Scientist: What is the target, and where does the binder sit?

Colleague: It is an ArsR family transcriptional regulator from Alphaproteobacteria. The minibinder is modelled against a serine-rich helical patch and neighbouring strands, both bearing arginines.

Scientist: The target sequence is: MDESQVIGALSALSQETRLRMLRYLVKAGPAGAPAGEIGEAVGSSSSRNSFHLNALAQAGLITSQRQSRRIIYRVDFAKVGAMVGYLVQDCCGGNAQVLACCQPGCCDGEGGV

The 63-residue starting binder is: MTKKQYDKFMILVDEVAEIRKKHGPDSDKTFDLIDAKVEKLAKNVFDNDEDTRYDLSFRALNA

In silico complex, binder last:
Amino acid sequence: MDESQVIGALSALSQETRLRMLRYLVKAGPAGAPAGEIGEAVGSSSSRNSFHLNALAQAGLITSQRQSRRIIYRVDFAKVGAMVGYLVQDCCGGNAQVLACCQPGCCDGEGGV
Amino acid sequence: MTKKQYDKFMILVDEVAEIRKKHGPDSDKTFDLIDAKVEKLAKNVFDNDEDTRYDLSFRALNA
């Protein structure tokens, strides 16, 4: 994932509904979730839900698969991992105070310094 | 999809395109109008459930 792709992914996530959708789908794991389940979780209408999910897909963060009349969305964990890796390389490169806020087990797990 | 469902869906596709042209591709007005048409179509011609409404919205917005 190059810098411009990471910027595109961050831009797609700089919207409350889309951030909540990604969080939900990461929690759902590799199986993903149908569009209706996602919409209920984030409180979005069917057209808004489809618009936001398409924006996340265009940014490369999620994929969609039609199963009959259901649309199943899944996180592309490699792409999300690459985006997070880009952001965290500087932070993980030695700042334990930042890492304590991001990774419970990396620095101490209690959110301290 | 039945022939009747397909014909009605293609009308929805045309209506969505007109709404987006008139009110913009991502305005609240656009989404409210599309949602109303999708709900009516799902209720009257398809299955009246959320999976169907989301599928219709997905197909119409990506047509």

Colleague: All structures and binding changes here come from computational prediction, not measurement.

Scientist: In the first trial, is Asp32→Thr likely to hurt the interaction?

Colleague: Yes, it is predicted to hurt. Asp32, on binder helix 2, forms a salt bridge with target Arg48, which neutral threonine only grazes. Binder Asp35 also loses its bridge to that arginine. The starting design remains the current lead.

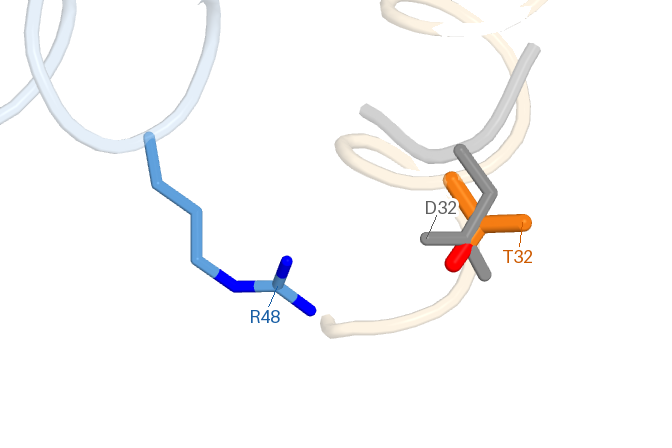
Asp32→Thr beside target Arg48, with the old side chain gray, the new one orange and target residues blue. Here and below, any dashes link polar atoms that lie close in one sampled model; the discussion ignores those that don't recur across predictions.

Scientist: Is Tyr54→His, on helix 3, a stronger or weaker binder?

Colleague: Stronger in the prediction, so it becomes the current lead. Tyrosine lies against target Ala35, Gly36, Ser46 and Asn49. Histidine keeps Ala35, reaches Ile71 and hydrogen bonds to Asn49, Ser50 and Tyr73 on the target. Its small polar ring may suit these polar neighbours in this design.

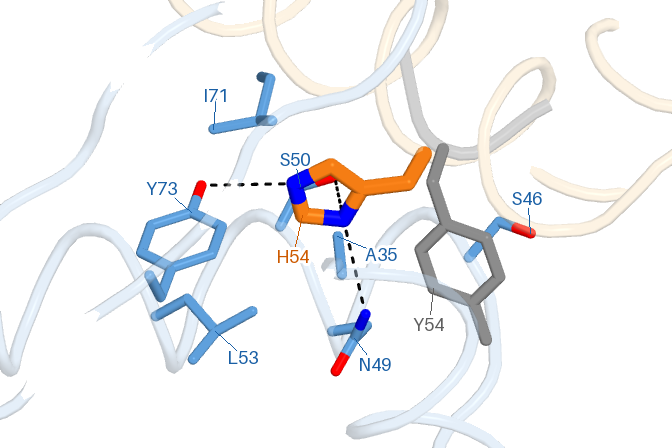
Tyr54→His among target Ala35, Asn49, Ser50, Ile71 and Tyr73.

Scientist: How does Asp28→Trp + Asp55→Gln rank against the current lead?

Colleague: Far below it in predicted binding. The two aspartates form salt bridges with target Arg48 and Arg66, respectively, and the variant cannot be placed reliably. Lost charge pairing could be responsible, as could tryptophan's bulk.

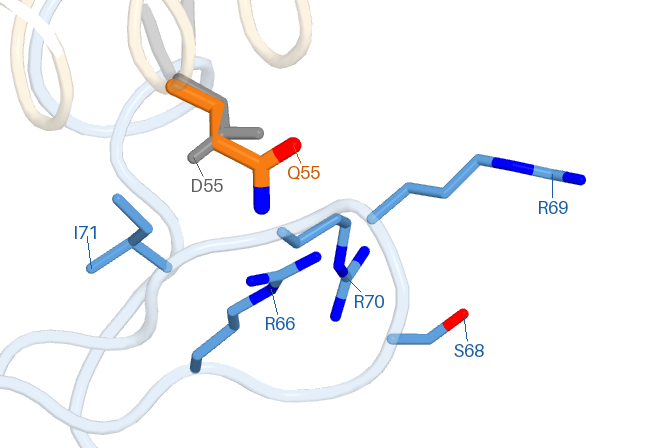
Asp55→Gln near target Arg66, Arg69 and Ile71.

Scientist: Does Asp28→Asn + Phe31→Leu + Phe58→Ile hurt binding?

Colleague: Yes, modelled binding suffers. Binder Asn28 hydrogen bonds to target Arg48 without a salt bridge, and the smaller Leu31 stops packing against target Ser47, while Ile58 still meets target Asn54 and Ile71. Binder Asp35 also loses hydrogen bonds to target Ser45 and Ser47. No single mutation can be blamed.

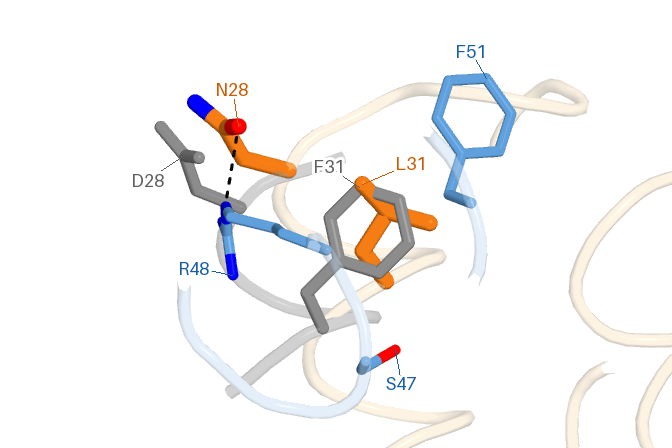
Asp28→Asn + Phe31→Leu beside target Ser47, Arg48 and Phe51.

Scientist: Tighter or looser binding after Ser57→Val?

Colleague: Much looser, as computed. On helix 3, valine keeps serine's contact with target Ser47 and adds Ser50, but binder Asp28 loses its backbone hydrogen bond to target Arg48. A branched side chain may nudge the helices out of place.

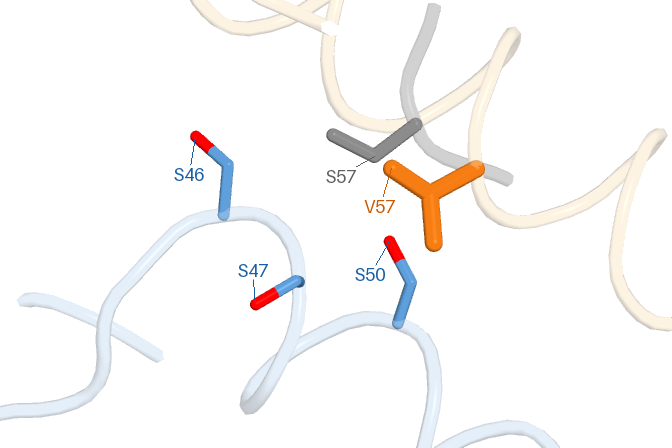
Ser57→Val beside target Ser46, Ser47 and Ser50.

Scientist: Should Asp47→Glu + Arg53→Lys + Phe58→Asn bind worse?

Colleague: No, it is expected to bind better, and all three mutations carry forward. Glu47, in a binder loop, now brushes target Arg69, while Lys53 only skims target Ser46, as arginine does. Binder Asn58 keeps the backbone hydrogen bond to target Ser50 and the packing against Ile71. These modest changes don't clearly explain the gain.

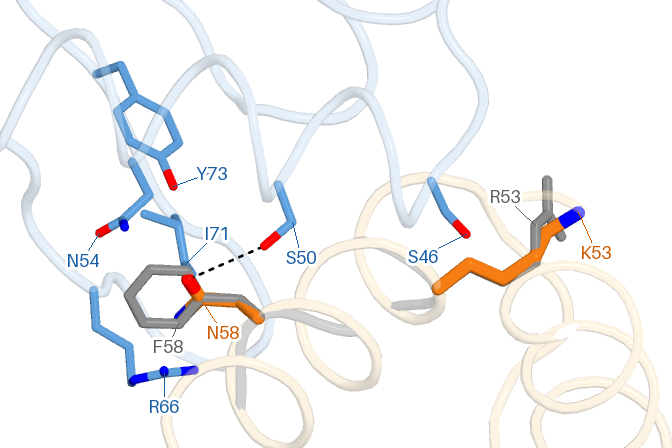
Arg53→Lys + Phe58→Asn near target Ser46, Ser50, Asn54 and Ile71.

Scientist: Is going back with His54→Tyr + Asn58→Phe likely to hurt?

Colleague: Yes, the prediction is worse. Tyrosine adds packing against target Leu53 but gives up the hydrogen bond to Asn49, and binder position 58 loses its backbone bond to target Ser50. The extra packing may not repay those losses.

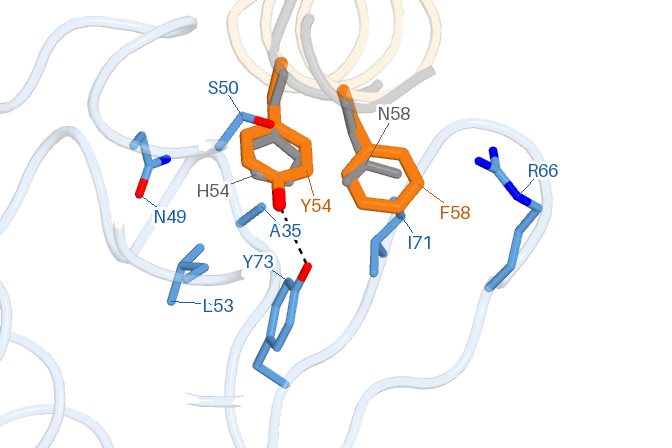
His54→Tyr + Asn58→Phe among target Asn49, Ser50, Leu53, Ile71 and Tyr73.

Scientist: Is Asp49→Trp stronger or weaker than the current lead?

Colleague: Far weaker, by prediction. This loop aspartate pairs with target Arg69, and with tryptophan no dependable arrangement emerges. A bulky neutral ring is probably a poor substitute for that salt bridge.

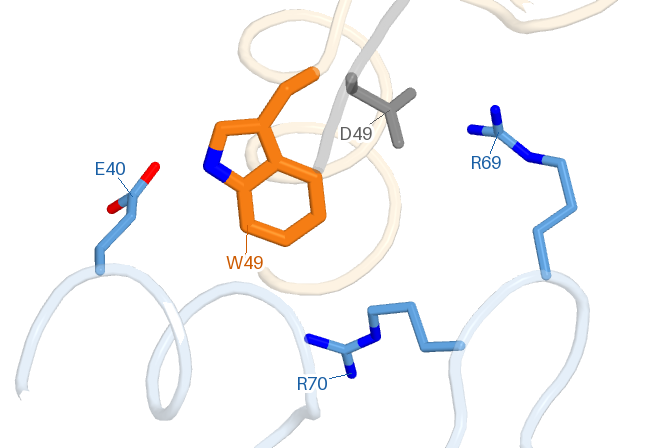
Asp49→Trp overlaid on the earlier design's pose, near target Glu40, Arg69 and Arg70.

Scientist: Where does Glu50→Arg + His54→Ser rank?

Colleague: Far below the current lead in computed binding, with its placement uncertain. Binder Glu50 sits near target Glu40, so reversing its charge looks attractive. Serine, however, lacks the ring that reaches target Ile71 and Tyr73. This trial cannot separate the two effects.

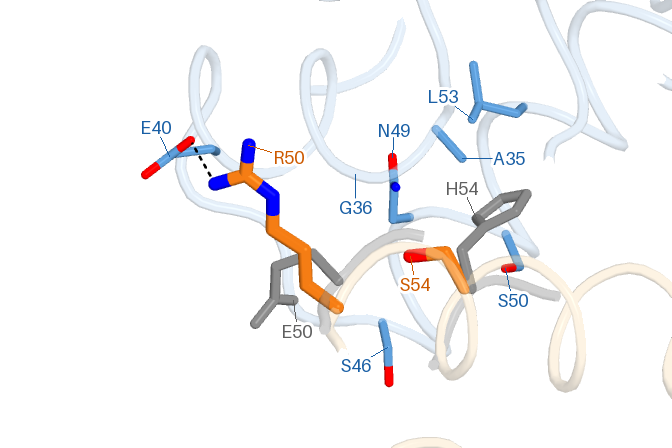
Glu50→Arg + His54→Ser near target Ala35, Gly36, Glu40 and Asn49.

Scientist: Does Asp26→Glu hurt binding?

Colleague: No, predicted binding is essentially unchanged. Either acid rests against target Phe51 from a binder loop, so the extra length seems to add little. The current lead keeps Asp26.

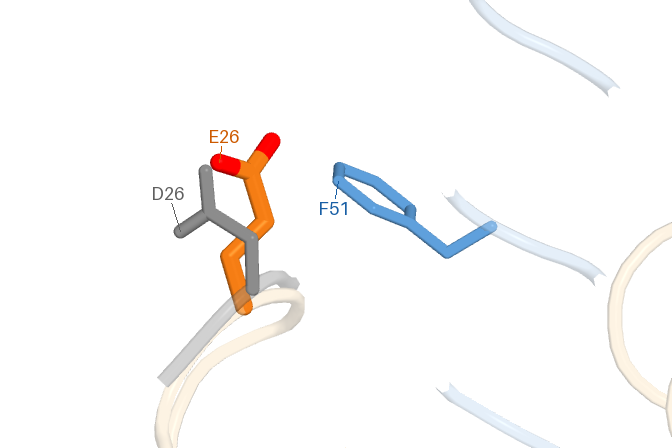
Asp26→Glu beside target Phe51.

Scientist: Tighter or looser after Asp35→Glu + His54→Trp?

Colleague: Much looser in the prediction, which yields no trustworthy complex. Binder Asp35 hydrogen bonds to target Ser45, Ser46 and Ser47 and pairs with Arg48. A longer acid may overshoot that network, or tryptophan may crowd the space histidine fills.

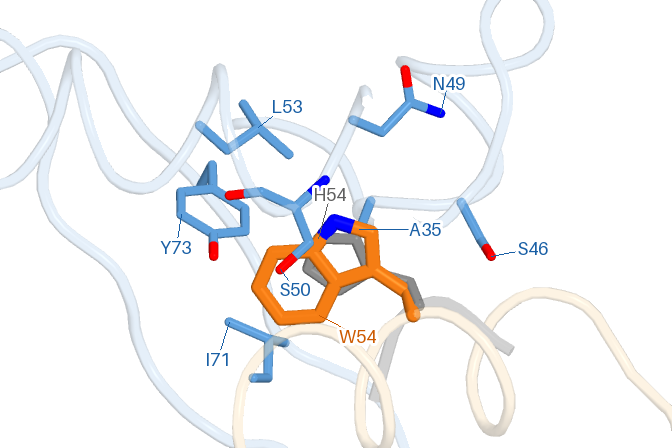
His54→Trp among target Ala35, Asn49, Leu53, Ile71 and Tyr73.

Scientist: Should Arg59→Glu bind worse than the current lead?

Colleague: Yes, it is expected to bind far worse. Arg59, on binder helix 3, lies close to target Arg66, so an acid ought to relieve repulsion, yet the variant has no reliable placement. The contacts don't explain this.

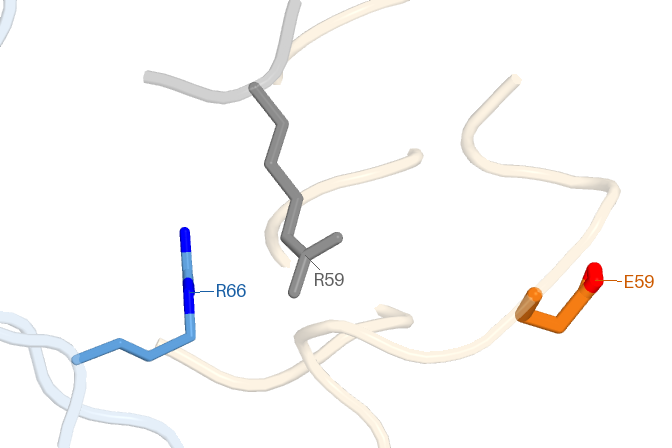
Arg59→Glu overlaid on the earlier design's pose, beside target Arg66.

Scientist: Is Ala36→Lys + Ser57→Thr likely to harm the interaction?

Colleague: Yes, the predicted harm is large. Binder position 36 makes no lasting contact either way. Threonine loses serine's hydrogen bond to target Ser46 and meets Ser50, while binder Asp28 loses its backbone bond to target Arg48. The resemblance to valine suggests branching fits poorly, though Lys36 may contribute.

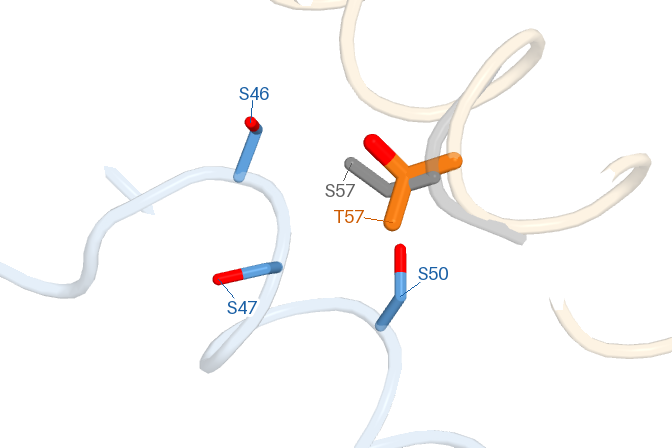
Ser57→Thr beside target Ser46, Ser47 and Ser50.

Scientist: Is Glu50→Ala + His54→Tyr stronger or weaker?

Colleague: Stronger as modelled, and it becomes the current lead. Alanine still rests against target Gly36 and Glu40, without placing acid beside acid. Tyrosine again gains target Leu53 and loses the Asn49 hydrogen bond, keeping the one to Tyr73. Since tyrosine fares worse in earlier comparisons, the gain may come from charge relief, or from pairing it with binder Ala50 and Asn58.

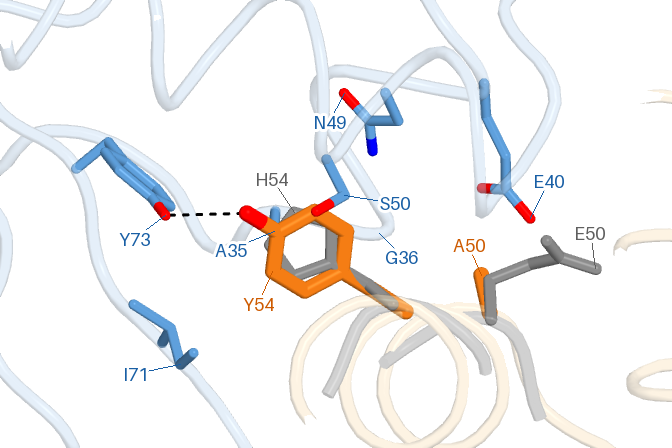
Glu50→Ala + His54→Tyr near target Gly36, Glu40, Asn49 and Tyr73.

Scientist: How should Asp35→Lys + Arg59→His be ranked?

Colleague: Far below the current lead in predicted binding, with no convincing fit. Lysine replaces the acid that ties together the target serines and brings positive charge toward target Arg48. That is a plausible cause, but histidine near target Arg66 arrives with it.

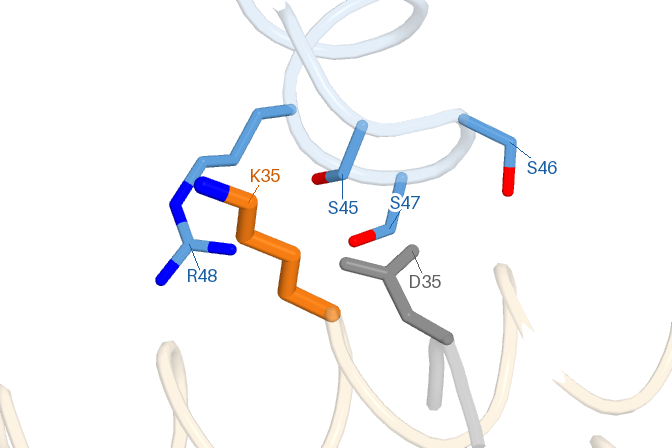
Asp35→Lys overlaid on the earlier design's pose, near target Ser45, Ser46, Ser47 and Arg48.

Scientist: Does Lys53→Leu + Arg59→Ile + Leu61→Phe hurt binding?

Colleague: Yes, computed binding falls sharply. The original residues lie by target Ser46, Arg66 and Ser47, respectively. Added hydrophobic bulk may suit this polar surface poorly, but the variant's position is too uncertain to tell.

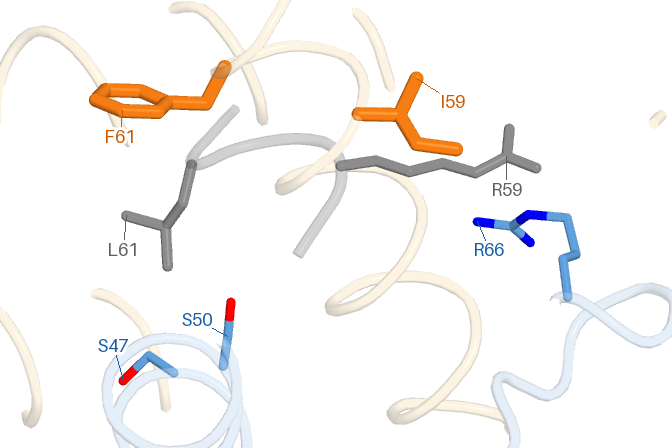
Arg59→Ile + Leu61→Phe overlaid on the earlier design's pose, near target Ser47, Ser50 and Arg66.

Scientist: Tighter or looser after Asp55→Glu + Arg59→His?

Colleague: Neither, really, in the prediction, so the current lead stays. Glutamate preserves the salt bridge to target Arg66 and picks up target Ile71, which binder Tyr54 releases. Histidine only grazes that arginine, so binder Arg59 appears replaceable in this pairing.

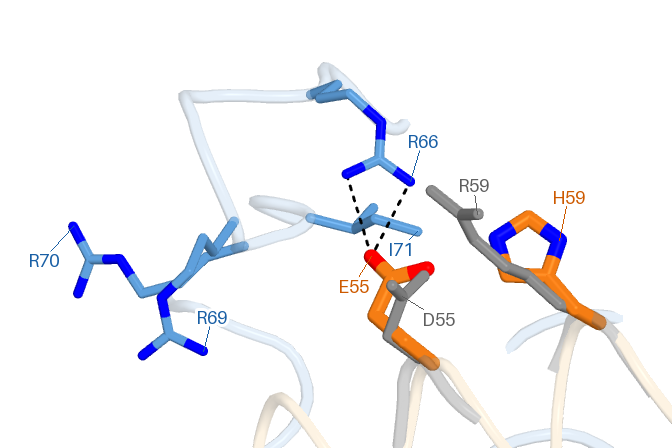
Asp55→Glu + Arg59→His near target Arg66, Arg69 and Ile71.

Scientist: Should Phe31→Lys + Glu47→Leu + Tyr54→Asn bind worse?

Colleague: Yes, far worse by prediction, with no settled binding mode. The binder loses one ring against target Ser47, Arg48 and Phe51, and another against Leu53, Ile71 and Tyr73. That probably matters more than binder Glu47's faint contact with target Arg69, though none is changed alone.

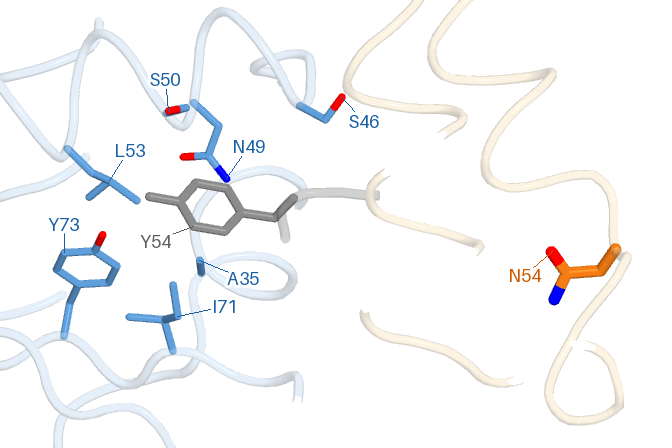
Tyr54→Asn overlaid on the earlier design's pose, among target Ala35, Leu53, Ile71 and Tyr73.

Scientist: Which design is best overall?

Colleague: The one carrying Asp47→Glu + Glu50→Ala + Arg53→Lys + Phe58→Asn, with position 54 back to tyrosine. It is predicted to bind far better than the start, with a confidently modelled interface.

Its sequence is: MTKKQYDKFMILVDEVAEIRKKHGPDSDKTFDLIDAKVEKLAKNVFENDADTKYDLSNRALNA

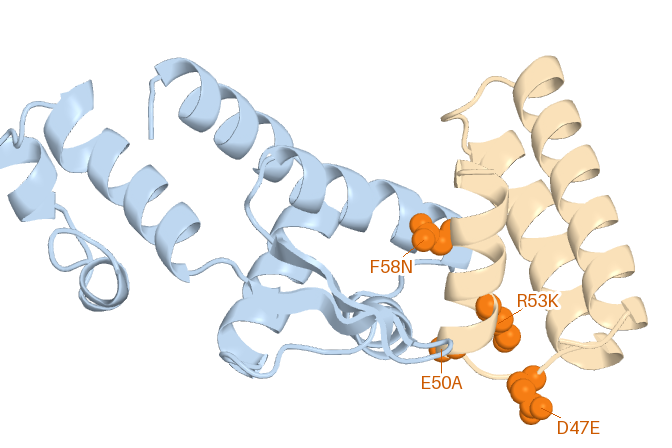
The final complex, with the target pale blue, the binder pale orange and side chains that differ from the start as orange spheres.

Scientist: So what does this target want from a binder?

Colleague: On helix 2, the predictions favor aspartates at 28, 32 and 35 around target Arg48, with Asp35 also bonding to the target serines, and Phe31 against target Phe51. On helix 3, they favor tyrosine or histidine at 54, depending on its neighbours, an acid at 55 facing target Arg66, and a small serine at 57. Neutral Ala50 and polar Asn58, which finally hydrogen bonds to target Ser50 and Asn54, are supported only in combinations.

They argue against removing those acids, branching at 57, replacing loop Asp49 with a bulky ring, or putting glutamate at 59, however inviting the nearby target arginine looks.